The target was the Plus3 domain of RNA polymerase-associated protein C651.09c from Schizosaccharomyces pombe. Its site was mostly strand, with arginines and lysines around a small hydrophobic patch.

Target sequence: SANLYDLNAIRLGRKHVAEYMYHPIFESTVTGCFVRVKIGERDGQGVYRLCQVKGILESRKPYRVDGVLTKVSLECFHGRSKRVFDVNVLSNEPFSDHDFQRWHHQMMEDKLSMPSKNFVQRKLNDLRDMSK

Starting minibinder, 86 residues: MIKANFKDLNYEKAKEILKKLPEEGEIEIKSKNGGKLKIIYDDEGLPIYIIEPEKNFTEEDKKKVYLLDDVMLEVYGVFPFAKVIE

Structure prediction before any mutation:
């Protein structure tokens, strides 16, 4: 099963998504990859979740990501729980141990299988292909 | 536990109900079509939604989930994830 380092290898940062979000194979490439999303703040500190991207959706209104106008949104899953996020809430930082452990706990509670290392390798190949 | 109906929700009513989540522990909002949206805390004390089943919600109910999101951000500082049953 995939570990923290495997998931970090297929993590998409906000900057990376903004650079490639209109690439022809963007949707197929990012589907299945992982993101670190900011869902809010508590006690002055950001609250983050490790999520798997399951699809691309169109936002209700256009918005800017690092100066690029877009309507791209990500359908993100944390176990069986989901939410659609604008690209701006994606962190550029790697997943922490806490991010991974919370996600792992949620996957176990929801009785979901972990991604395989083979799955991670396939997504790594996809990301390489999108880069060139 | 508080029970409410989507048909009765506006921003102020939703805010009134959602502020009671710490005391009540659970809120249930029903659709006329039989669907339910429950609001509970996760194991880190953050609100989440449980939707059962989503197909039993009207389009008006779905628009009111956006209203709940706005109130959640105002009152609790976070956008809840939703677990959909069925």
């Amino acid at each position: 099963s995939a570990n923290l380092y495997d998931l970090n290898a297929i993590r998409l940062g906000r900057k990376h998504v903004a650079e490639y979000m209109y690439h022809p194979i963007f949707e197929s490439t990012v589907t299945g990859c992982f993101v670190r999303v900011k869902i809010g703040e508590r006690d002055g500190q950001g609250v983050y979740r490790l999520c798997q991207v399951k699809g691309i959706l169109e936002s209700r209104k256009p918005y800017r990501v690092d100066g690029v106008l877009t309507k791209v949104s990500l359908e993100c899953f944390h176990g069986r729980s989901k939410r659609v996020f604008d690209v701006n809430v994606l962190s550029n930082e790697p997943f922490s141990d806490h991010d991974f452990q919370r996600w792992h706990h949620q996957m176990m509670e929801d009785k979901l299988s972990m991604p395989s290392k083979n799955f991670v390798q396939r997504k790594l190949n996809d990301l390489r292909d999108m880069s060139k | 536990m508080i029970k409410a109906n989507f048909k009765d929700l506006n921003y102020e009513k939703a805010k009134e109900i959602l502020k009671k989540l710490p005391e009540e522990g659970e809120i249930e909002i029903k659709s006329k079509n039989g669907g339910k949206l429950k609001i509970i805390y996760d194991d880190e004390g953050l609100p989440i939604y449980i939707i059962e089943p989503e197909k039993n919600f009207t389009e008006e109910d779905k628009k009111k989930v956006y209203l709940l999101d706005d109130v959640m951000l105002e009152v609790y500082g976070v956008f809840p994830f939703a677990k959909v049953i069925e």

At the start, binder D42, D43 and E44 faced a basic cluster of target R42, R49 and R102, while binder residues 77–83 ran along target strands carrying I39 and K82. All structures and binding outcomes were computed predictions, not measurements.

## Trial 1: I17L, E52Y

Neither I17, in the binder's first helix, nor E52, in its fourth strand, touched the target steadily. The pair was likely a wash. The replacements also stayed clear, which probably explained the indifference, and neither was kept.

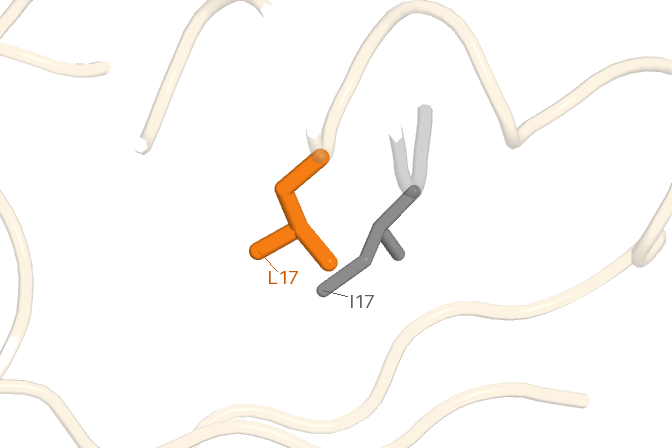
I17L, with the old side chain gray and the new orange; target residues, blue in other close-ups, were too distant to draw. These views use one predicted model apiece and draw its polar contacts as dashes; a bond that most other predictions lack is treated as absent in the text.

## Trial 2: E44L, K83Q

Binder loop residue E44 formed salt bridges with target R49 and R102, while binder K83, in the fifth strand, lay against target R80 and paired with D110. The predicted effect was an impairment. No reliable pose emerged, so lost charge pairing was only a plausible cause. Both mutations were dropped.

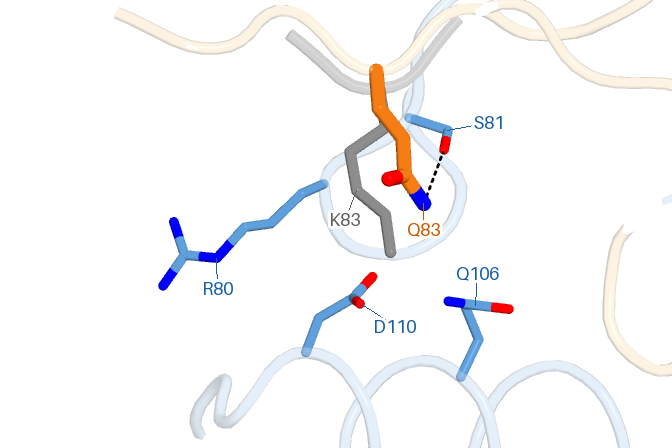
K83Q with target R80, S81, Q106 and D110.

## Trial 3: I48K, T58S, Y66E

Binder I48 and T58 had no steady partners, and Y66, in the second helix, rested on target R60. Together the mutations tightened predicted binding, giving a new working design. Binder E66 formed a salt bridge with target R60, and binder E54 gained one with target K82. Charge complementarity at position 66 was the likeliest reason, since the other replacements made no steady contact, but it was not tested alone.

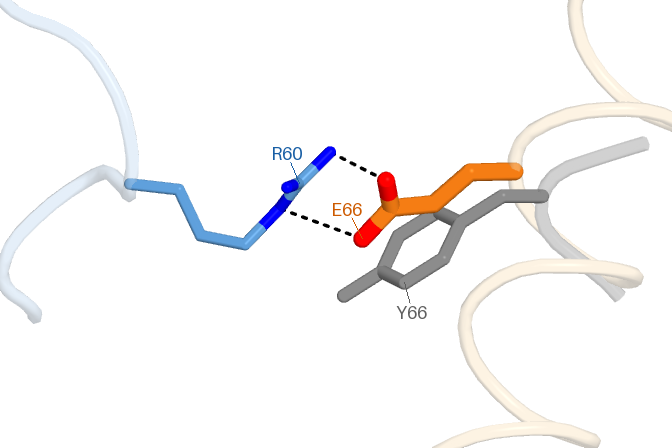
Y66E with target R60.

## Trial 4: D42W, F81W

Binder D42, in the third strand, bridged target R49 and R102. Binder loop residue F81 sat in a pocket that included target I39, R49, C51, H78 and F85. With both tryptophans, the binder likely ranked far below the working design and was set aside. It could not be placed confidently; excess bulk, lost charge or both may have been responsible.

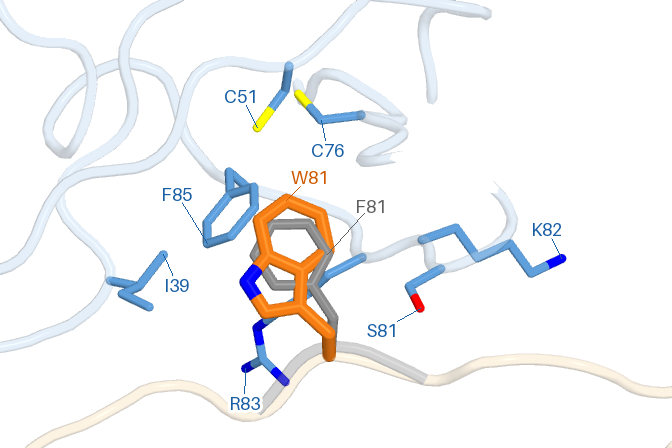
F81W with target I39, C51, C76, S81, K82, R83 and F85.

## Trial 5: D69M, F79N, P80I

All three binder residues engaged target R83: helical D69 by a salt bridge, loop residue F79 by packing, and P80 through its backbone. The set was likely a large setback and was discarded. Binder M69 merely packed on target R83, although binder N79 hydrogen-bonded to it and I80 kept the backbone bond. Contacts with target R42 also thinned. The lost salt bridge was a reasonable but unproven suspect.

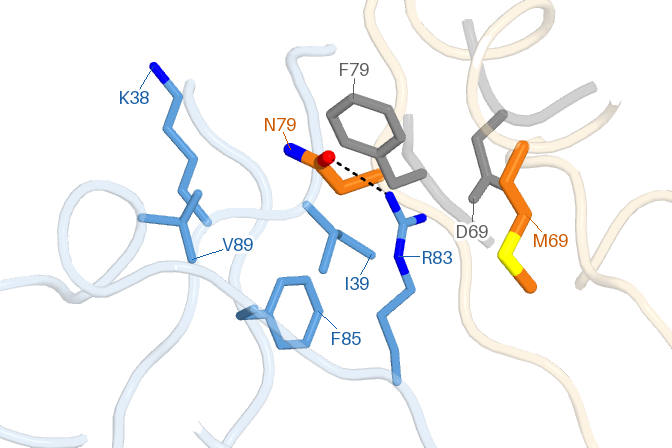
F79N and D69M with target K38, I39, R83, F85 and V89.

## Trial 6: D42E, G45E

Binder D42 paired with target R49 and R102, and the backbone of binder G45 bonded to target R42. The result was a probable impairment, so neither mutation was kept. Binder E45 gained a salt bridge to target R42, but E42 held no steady contact and binder E44 lost target R49. Side-chain length, and not just charge, appeared to matter here.

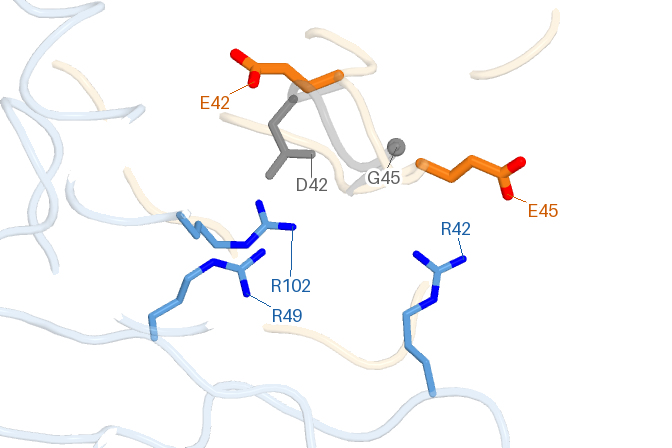
G45E and D42E with target R42, R49 and R102.

## Trial 7: E44L, A82T

Binder E44 bridged target R49 and R102, and binder A82 paired backbone to backbone with target K82. Engineered into the working design, the mutations loosened predicted binding and were dropped. Binder T82 kept the backbone bond, whereas L44 only packed on target R102, and binder D42 lost target R49. Removing an acid from between arginines was the likely cost.

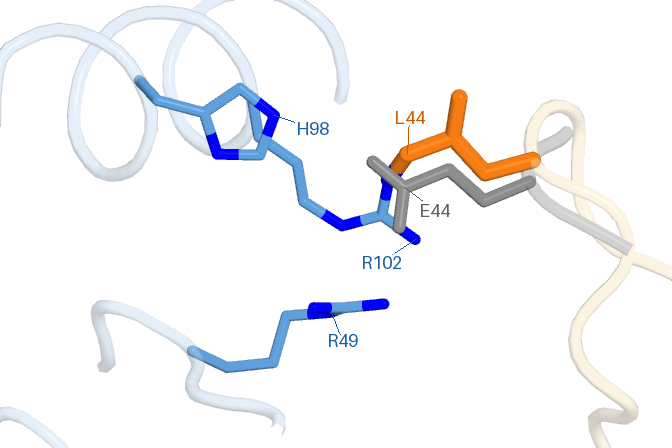
E44L with target R49, H98 and R102.

## Trial 8: E44Q, F81Q, K83Y

In the binder, E44 held the target's arginine pair, F81 filled the pocket, and K83 paired with target D110. With these mutations, the binder likely ranked far below the working design, which stood. Binder Q44 hydrogen-bonded to target R102, but the salt bridges from positions 42 and 44 vanished. Binder Q81 reached only target S81, and Y83 lay on target R80 and S81. Losing charge pairing and pocket packing together probably explained the fall.

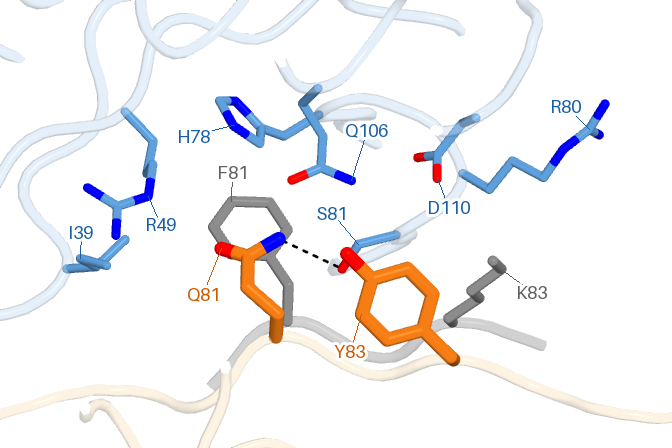
F81Q and K83Y with target I39, R49, H78, R80, S81, Q106 and D110.

## Trial 9: K13E, K83E

Binder K13, in the first helix, had no steady contact, and K83 paired with target D110. The two charge reversals were likely a slight improvement and entered the working design. Binder E13 stayed clear, while E83 bridged target R80. Repulsion from nearby target D110 may have limited the gain.

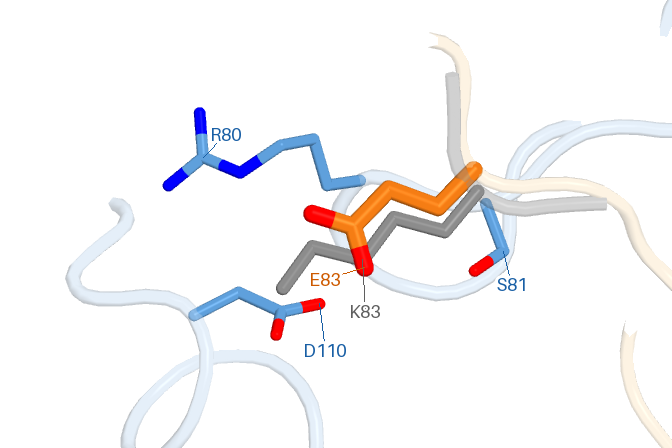
K83E with target R80, S81 and D110.

## Trial 10: F81D, E83W

Binder F81 occupied the pocket, and E83 paired with target R80. The outcome was a probable wash, and neither mutation was kept. Binder D81 exchanged pocket packing for salt bridges with target R49 and R102, while W83 packed on target R80 and hydrogen-bonded to D110. These contacts may have offset the loss of the phenyl ring.

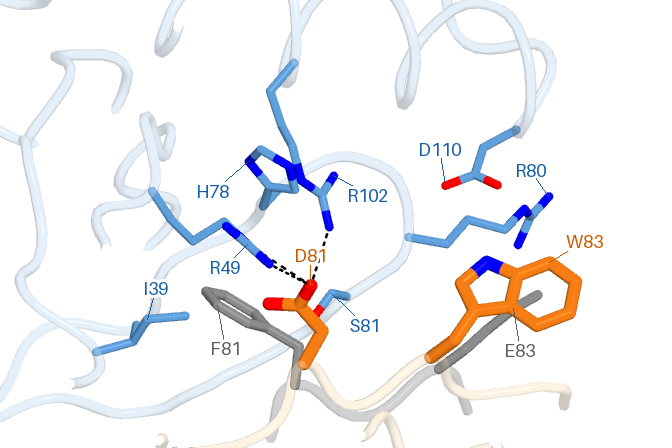
F81D and E83W with target I39, R49, H78, R80, S81, R102 and D110.

## Trial 11: G77D, A82Q

Binder G77 and A82 made backbone hydrogen bonds with target E41 and K82, respectively. The mutations preserved predicted binding but were not adopted. Both bonds survived, even with binder D77 near the like charge of target E41, suggesting that these positions worked mainly through their backbones.

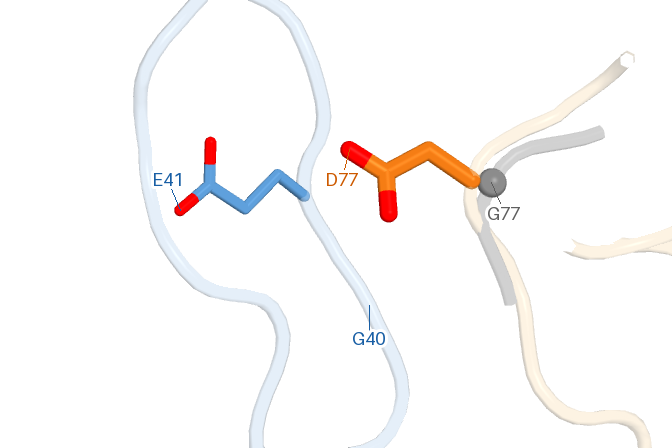
G77D with target G40 and E41.

## Trial 12: F79K, V84Y

Binder F79 lay on target R83 and made a backbone bond with target I39; binder V84, in the fifth strand, grazed target K82. With both mutations, the binder likely ranked above the working design and replaced it. Binder Y84 packed on target K82, while K79 kept the old contacts despite its like charge beside target R83. The tyrosine's broader surface seemed the likelier benefit, though it was not isolated.

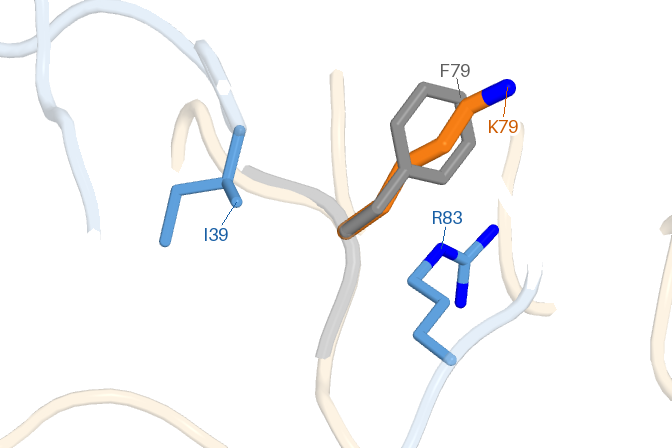
F79K with target I39 and R83.

## Trial 13: G77K, K79F, E86D

Binder G77 bonded to the backbone of target E41, K79 touched target I39 and R83, and terminal E86 had no steady partner. The set was likely a wash and was not kept. The backbone bonds persisted, and binder F79 packed on target I39, R83 and F85. Contacts elsewhere shifted both ways, offering no clear explanation.

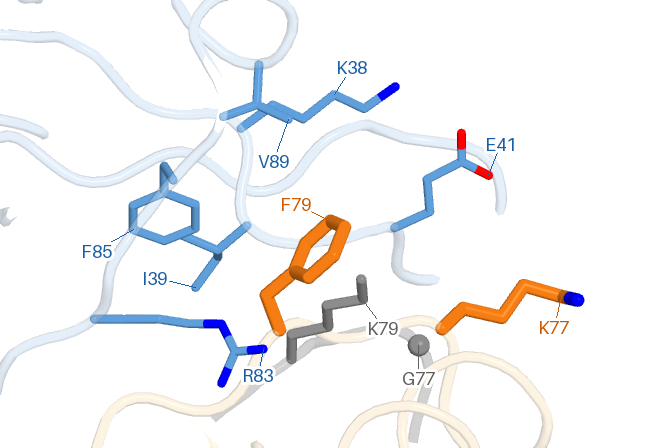
K79F and G77K with target K38, I39, E41, R83, F85 and V89.

## Trial 14: L73Q, K79F

Binder L73, in the second helix, brushed target I39, and K79 lay against target R83. The pair gave a probable improvement and was carried forward. Binder Q73 only skimmed target R83, while F79 packed on target I39, R83 and V89. Binder D42 and D43 gained bridges to target R49 and R102, respectively. Better packing and less repulsion may have helped, but K79F had brought no net gain in trial 13, so the credit stayed with the pair.

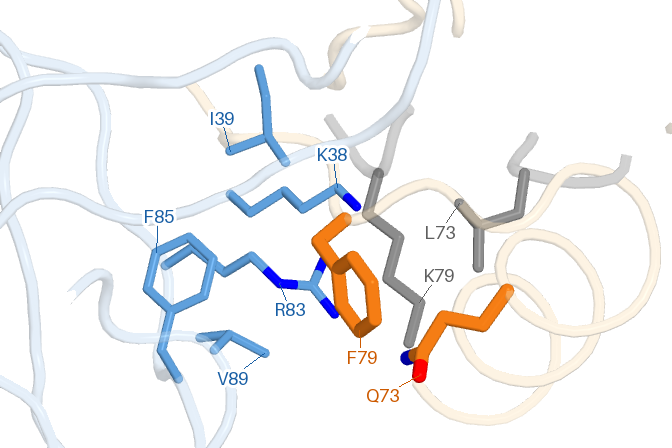
K79F and L73Q with target K38, I39, R83, F85 and V89.

## Trial 15: E52Y, L68V

Binder E52, in the fourth strand, and L68, in the second helix, lacked steady target contacts. The mutations left predicted binding about the same and were not adopted, probably changing little because neither replacement reached the target.

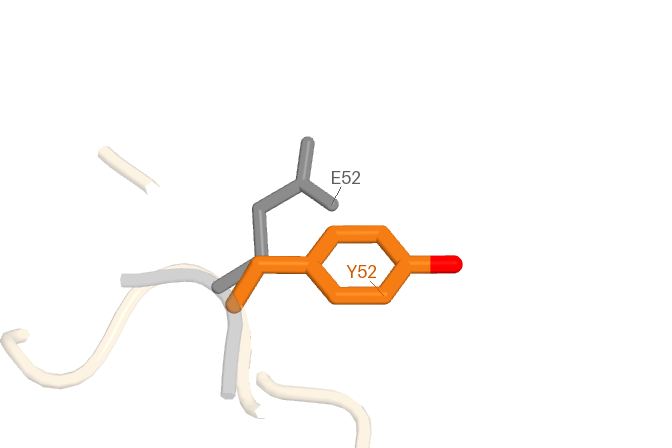
E52Y, with no target residue near enough to draw.

## Final design

The best design came from trial 14 and was predicted to bind far better than the start. It carried K13E, I48K, T58S, Y66E, L73Q, K83E and V84Y, and its interface was modelled with confidence.

Final sequence: MIKANFKDLNYEEAKEILKKLPEEGEIEIKSKNGGKLKIIYDDEGLPKYIIEPEKNFSEEDKKKVELLDDVMQEVYGVFPFAEYIE

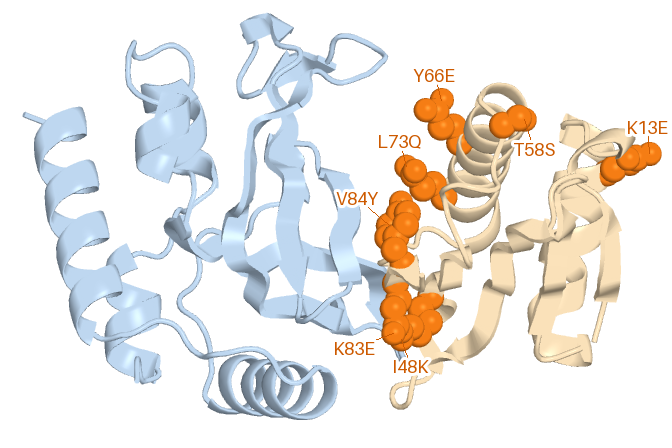
The final complex, with the target pale blue, the binder pale orange and side chains differing from the start as orange spheres.

## What the target wanted

The predictions favored acids facing the target's arginines: binder D42 and E44 at target R49 and R102, D43 at target R102, E66 and D70 at target R60, and D69 at target R83. They also favored hydrophobic packing alongside, with binder F81 in the pocket, F79 and L46 on target I39, and Y84 on target K82. Backbone hydrogen bonds from binder positions 79, 80 and 82 aligned that segment with the target's strands. Binder position 83, between opposite target charges, showed at most a mild preference for glutamate, whose bridge to target R80 was absent from the final model.

Because mutations came in groups, these preferences remained inferences. The predictions argued against replacing binder D42 or E44, even conservatively, and against altering D69, F79 and P80 together. Tryptophan and glutamine at binder position 81 each accompanied large losses, whereas aspartate, which found arginine partners, was tolerated alongside E83W. Mutations confined to positions away from the interface changed little.